The target was RPB4, a subunit of RNA polymerase II, from Ecdysozoa: MVLEFENAETLLISEVHMLLEHRKDQNESAEDEQEFSDVFMKTLTYTDRFRKFKNKETISAVRNLLMQTKKLHKFELAAIANLCPETTEEAKSLIPSLEGRFEDEELQAILDDIQTKRSIQY

The starting binder was a nanobody, numbered sequentially along its chain: QVQLVESGGGLVQPRGSLRLSCAASGFTGILYLMSWYRQAPGKEREMVSTIIPALGLTNYSDSVKGRFTISRDNAKNTVYLHMNSLKPEDTAVYYCNAFSLTGDPWGQGTQVTVSS

In silico complex, binder last:
Amino acid sequence: MVLEFENAETLLISEVHMLLEHRKDQNESAEDEQEFSDVFMKTLTYTDRFRKFKNKETISAVRNLLMQTKKLHKFELAAIANLCPETTEEAKSLIPSLEGRFEDEELQAILDDIQTKRSIQY
Amino acid sequence: QVQLVESGGGLVQPRGSLRLSCAASGFTGILYLMSWYRQAPGKEREMVSTIIPALGLTNYSDSVKGRFTISRDNAKNTVYLHMNSLKPEDTAVYYCNAFSLTGDPWGQGTQVTVSS
């Protein structure tokens, strides 16, 4: 169970928002398009509020950075990208599976790079 | 750079079945959404069905619900549209579309003709 779950494909909150926004834009380009469900709109609002990355370029850069880190499981990748912890202590507290698998300097470098990518996306 | 190749169109009798294929190549990262659209003569292109390949999550227009099924083969980066209980109103050119980080390409289309 754990091994199978660890290999599952995951989407970031930012990617879900981008996908929902794409769907909304396609419908608005079609004239007389129907209204979206309450669930769709609530999900769009939720993902907009909690997304950490705001454009395709930043999403791609963060996903590439994290995928190059061979030690990360896919759920850890998604959790780091969705929560964006600032320190290794915070990261390990939020994602206990990281404990004992990274040097603090190595993990901190990854976390710092994500913060840099977040700051330049404006 | 992303390329989509549709196949499987043809002439079919009413209440017949047909399976369309759309194979994707040349993309980077994840295909977030794969879609089938159709355009009948004199009409605008309309959505038929969508799938989020990572999740297997599907959606259908009201006109095809219960008759059409979209599915995926992620190993081949291919989506299928299995069309059952075909009606003359389903006659159209069917197009595949993808949403990815590297583009939103369309395929060239495959003709489906349902004749009585």

The site was largely helical. One stretch of the target, from E15 to Q26, placed nonpolar M18 and L19 near H22 and R23, and another supplied K56, S60 and R63. Loops contributed E9, L11 and F36. All structures and binding outcomes described here were computed rather than measured.

## Round 1: L101Y

The L101Y variant was predicted to bind worse and was dropped. In the binder's CDR3, leucine had rested against target M18, K56 and S60. The variant could not be placed reliably, so any crowding by the larger ring remained conjecture.

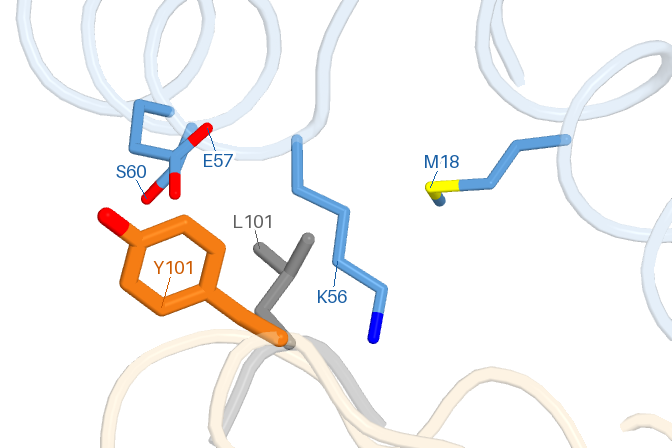
L101Y beside target M18, K56, E57 and S60, with the old side chain gray, the new one orange and target residues blue. The close-ups each come from a single predicted structure, whose polar contacts are dashed; the text goes by what most predictions agree on, which may be fewer bonds.

## Round 2: I30N

The sequence containing I30N was predicted to bind more tightly and became the template. This CDR1 isoleucine had only grazed target E9, L11 and R63, whereas asparagine settled against E9, plausibly a better neighbor for a polar amide.

The whole binder also shifted. Its Y32 left target L11 and E15, while its L31 reached E15, L33 met H22, and S35 hydrogen-bonded to Q26. The benefit may have come from this repositioning.

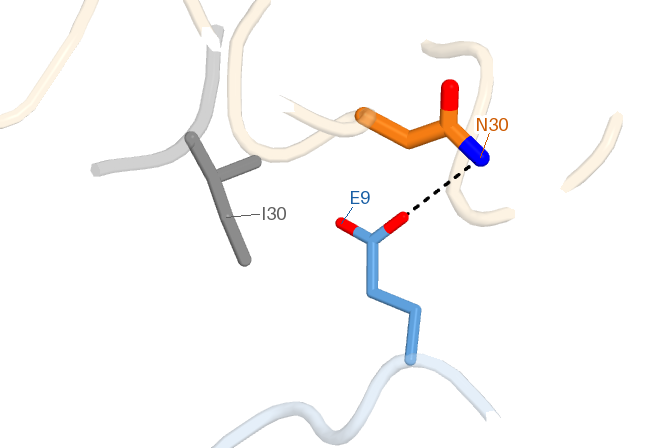
I30N near target E9, with the old binder laid onto the new pose.

## Round 3: F99L

Binding was evaluated for F99L, which hurt it greatly in the prediction. The CDR3 phenylalanine had lain against target M18, L19, H22 and K56, and without it no dependable pose emerged. Leucine is also nonpolar, so the ring's size or flat shape probably mattered.

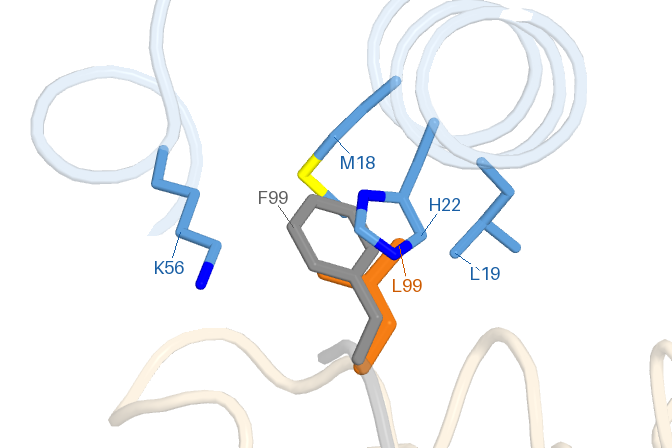
F99L with target M18, L19, H22 and K56, the variant laid onto the earlier pose.

## Round 4: N30M, T50D, I52L

The variant with N30M, T50D and I52L was predicted to bind worse and was set aside. Binder M30 touched target L11 instead of E9. In CDR2, D50 replaced threonine's hydrogen bond to target R23 with a salt bridge, while L52 loosened isoleucine's contact with L19.

The pose shifted, restoring binder Y32's original contacts and undoing those gained by L31, L33 and S35. A new charge pair was evidently not enough, though no single replacement could be blamed.

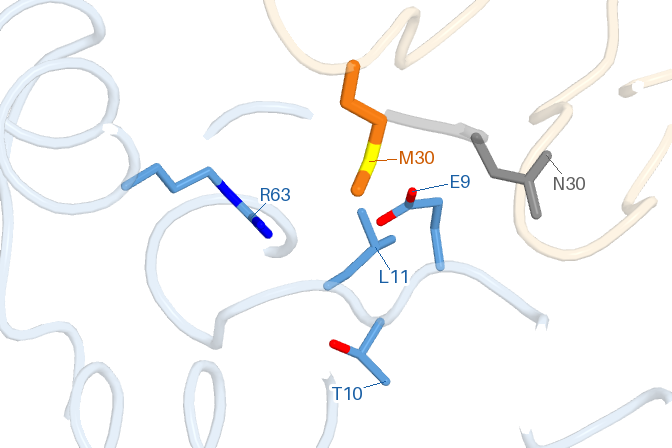
N30M with target E9, T10, L11 and R63, the old binder laid onto the new pose.

## Round 5: Y32M, L55E, F99T

The sequence containing Y32M, L55E and F99T was expected to bind far more loosely, and its placement was uncertain. Binder Y32 had only brushed target L19, but L55 had covered V16 and L20, unpromising partners for a carboxylate. Given round 3, losing the F99 ring might alone have sufficed.

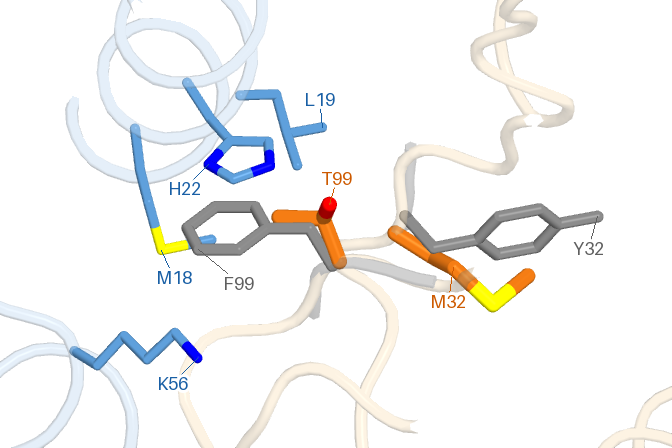
F99T and Y32M with target M18, L19, H22 and K56, the variant laid onto the earlier pose.

## Round 6: F99N, S100Y, G103Q

Together, F99N, S100Y and G103Q sharply weakened predicted binding, leaving no trustworthy pose. Binder S100 had hydrogen-bonded through its backbone to target K56, which G103 had skimmed. Enlarging both may have disturbed CDR3, but removal of the F99 ring again obscured their effects.

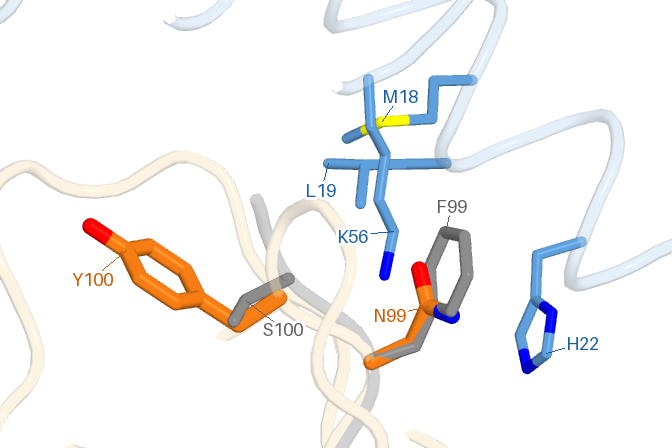
F99N and S100Y with target M18, L19, H22 and K56, the variant laid onto the earlier pose.

## Round 7: N59W

The N59W variant was predicted to bind better and became the template. In CDR2, asparagine had touched and hydrogen-bonded to target R23. Tryptophan gave up the bond but kept the contact and extended to target F36 and F40. Its broad ring suits both aromatic neighbors and an arginine side chain, and the added burial probably outweighed the lost bond.

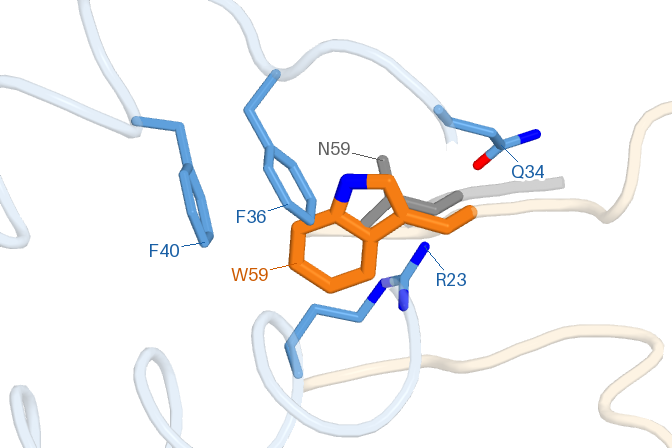
N59W with target R23, Q34, F36 and F40.

## Round 8: L33F, S35E, L55Y

The sequence containing L33F, S35E and L55Y was predicted to bind far more loosely. Binder L33 had fitted against target L19, H22 and R23, S35 had hydrogen-bonded to Q26, and L55 had lain on V16 and L20. Each replacement added bulk at an occupied spot, suggesting crowding, but no reliable pose was available to confirm it.

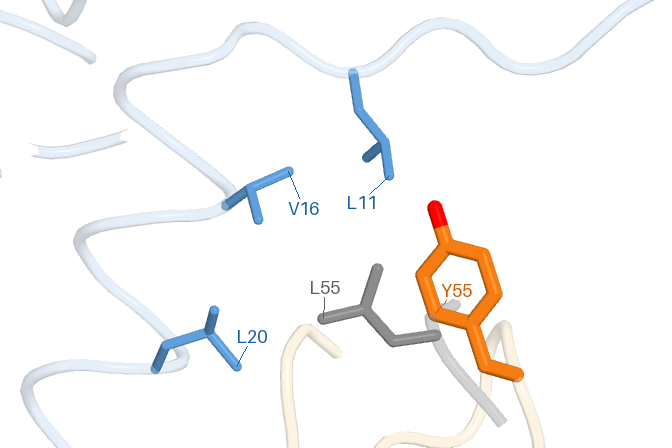
L55Y with target L11, V16 and L20, the variant laid onto the earlier pose.

## Round 9: F99D

Binding was evaluated for F99D, which proved very damaging in the model and left the pose unresolved. Aspartate might in principle have paired with target K56, but it could hardly replace the ring's cover over M18, L19 and H22.

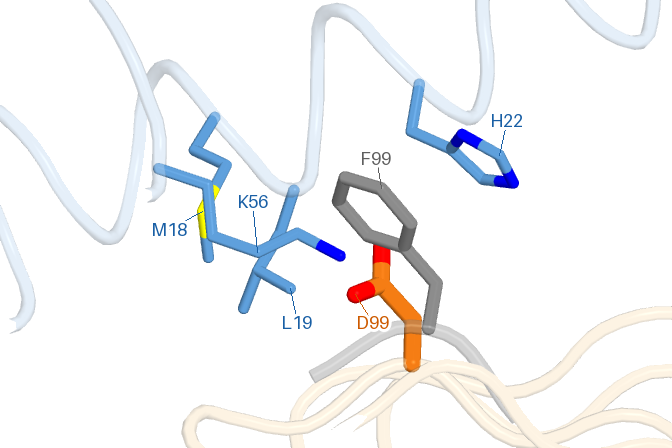
F99D with target M18, L19, H22 and K56, the variant laid onto the earlier pose.

## Round 10: G29L, Y32G, L101Y

The variant with G29L, Y32G and L101Y was predicted to bind better and was kept as the template. Binder position 29 made no lasting contact before or after, and position 32 still only grazed target L19. Leucine 101 had touched target M18, K56, I59 and S60; tyrosine instead lay against S60 and R63, with a backbone hydrogen bond to S60.

Binder L31 moved from target L11 to E9, N30 lost its hold on E9, and L55 gained L11. Since L101Y had fared poorly in round 1, its surroundings apparently mattered. Removing Y32 may have made room, but earlier replacements had also changed the template, and none of the three could be credited alone.

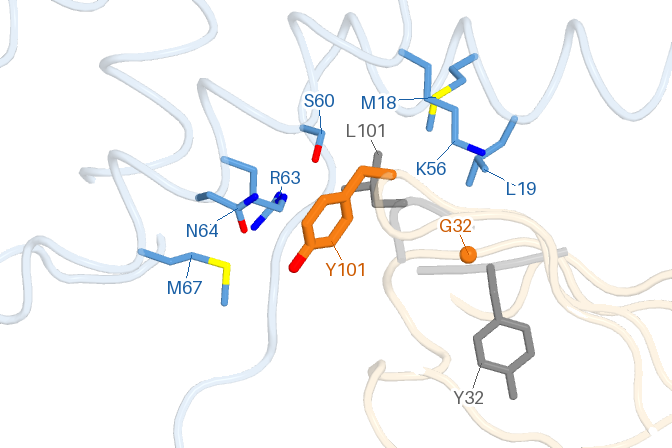
L101Y and Y32G with target M18, L19, K56, S60, R63, N64 and M67.

## Round 11: L33I

The sequence containing L33I was predicted to bind about as tightly, so the template stayed. Isoleucine kept leucine's contacts with target L19 and H22 but lost R23. Elsewhere, binder M47 reached target Q26, while L55 left L11 and D62 lost its hydrogen bond to Q34. Similar size and nonpolar character probably preserved the essential fit.

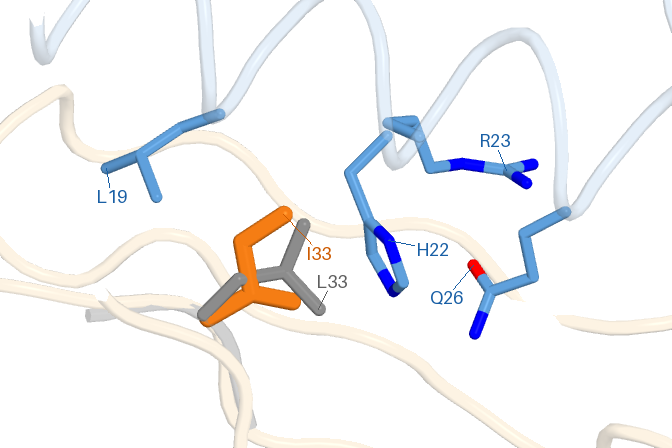
L33I with target L19, H22, R23 and Q26.

## Round 12: L31Y, S35L, L57Y

Combining L31Y, S35L and L57Y hurt predicted binding severely. Binder Y31 kept leucine's contact with target R63, hydrogen-bonded to E9 and reached L11. Y57, where leucine had skimmed target L20, met F40 and hydrogen-bonded to R23.

However, L35 could not make serine's hydrogen bond to target Q26, and binder T50 lost its bond to Q26 too. Binder L33 left target L19, and W59 left F40. The new contacts seemed to come at the expense of more valuable ones.

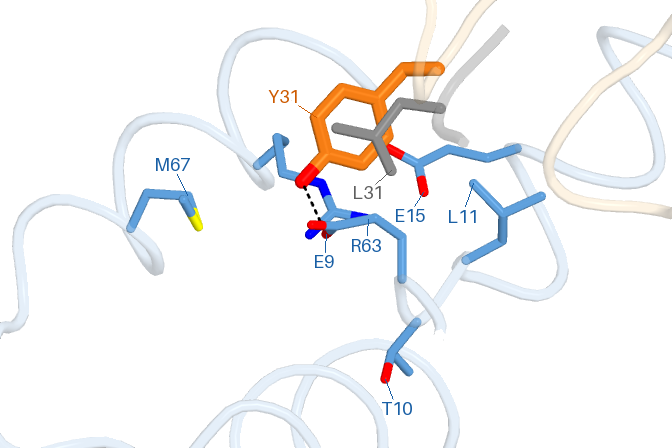
L31Y with target E9, T10, L11, E15, R63 and M67.

## Round 13: L31K, L55K, F99M

The variant with L31K, L55K and F99M was predicted to bind far worse, with no credible pose. Binder L31 had touched target E9 and R63, a mixed setting for lysine, and L55 had touched nonpolar L11. Flexible methionine may also have been a poor substitute for the F99 ring, although the effects could not be separated.

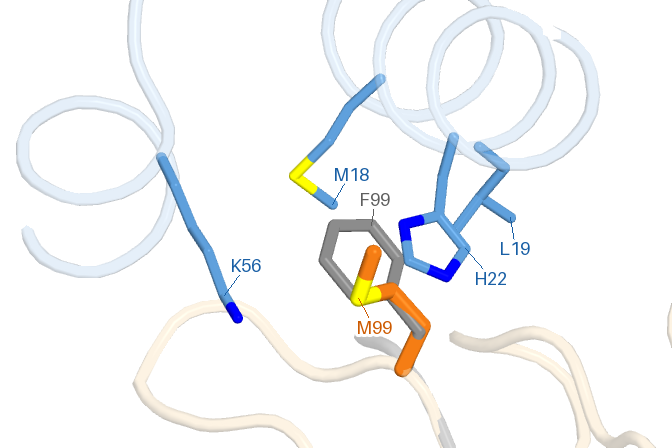
F99M with target M18, L19, H22 and K56, the variant laid onto the earlier pose.

## Round 14: G32R

The sequence containing G32R was expected to bind far more loosely. Like glycine, arginine made only glancing contact with target L19, and the clearer changes lay elsewhere. Binder Y101 gained target E15 and M18 but lost its backbone bond to S60, while F99 left K56 and D62 lost Q34. The long, charged side chain may have unsettled CDR3.

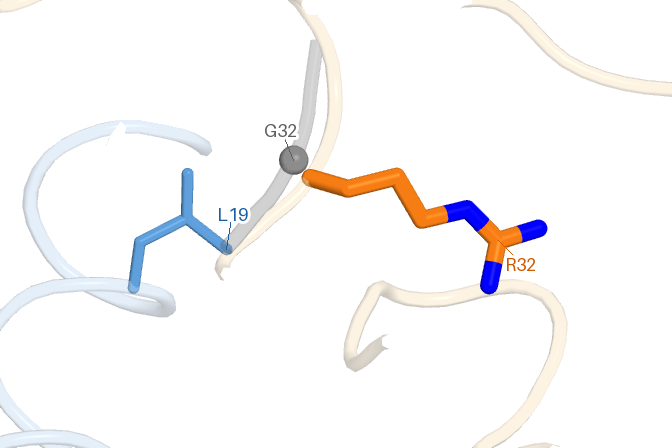
G32R beside target L19.

## Round 15: I52E

Binding was evaluated for I52E, which weakened it in the prediction. Glutamate still touched target L19, but placing a charge against leucine probably carried a cost in lost hydration. Binder G103 gained a backbone hydrogen bond to target K56, while L55 lost L11 and D62 lost Q34.

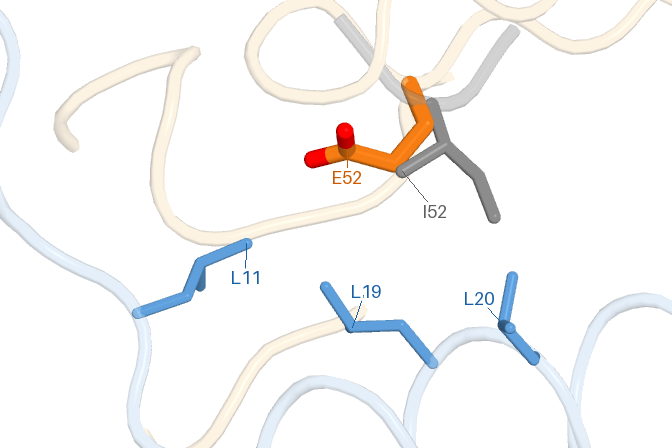
I52E with target L11, L19 and L20.

## Round 16: I52W, F99T, Y101D

The variant with I52W, F99T and Y101D was predicted to bind far worse and could not be positioned with confidence. It put a bulky ring where binder I52 had met target L19, and removed both CDR3 rings, including that of Y101 beside target S60 and R63. Losing F99 was again a likely contributor.

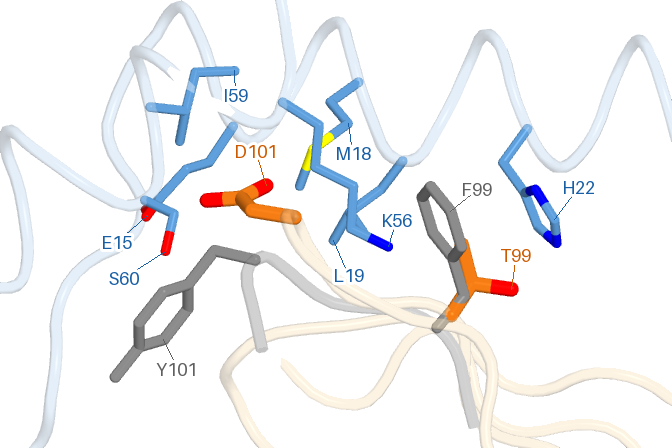
Y101D and F99T with target E15, M18, L19, H22, K56, I59 and S60, the variant laid onto the earlier pose.

## The resulting design

The best design was the round 10 template, carrying G29L, I30N, Y32G, N59W and L101Y. Its interface was modelled with confidence, and its predicted binding was far better than at the start: QVQLVESGGGLVQPRGSLRLSCAASGFTLNLGLMSWYRQAPGKEREMVSTIIPALGLTWYSDSVKGRFTISRDNAKNTVYLHMNSLKPEDTAVYYCNAFSYTGDPWGQGTQVTVSS

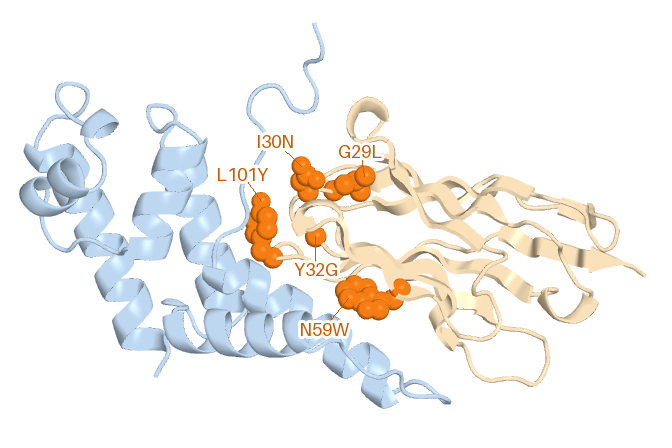
The whole final complex, target pale blue and binder pale orange, with side chains that differ from the start as orange spheres.

Above all, the predictions favored phenylalanine at binder position 99, against target M18, L19, H22 and K56. Every variant lacking it fared far worse, though other aromatics went untested. They also favored tryptophan at 59, spanning target R23, F36 and F40, and medium-sized nonpolar residues around target L19: leucine or isoleucine at 33, and isoleucine at 52.

Around these, the favored design used binder S35, Y37 and T50 to hydrogen-bond to target Q26, leucine at 55 against L11, and the CDR3 backbone to engage K56 and S60. Asparagine at 30 helped when introduced, while tyrosine at 101 was favored only alongside G29L and Y32G. The predictions argued against glutamate at 52, arginine at 32, and combinations that added bulk or new polar contacts while disturbing those already made with L19 and Q26.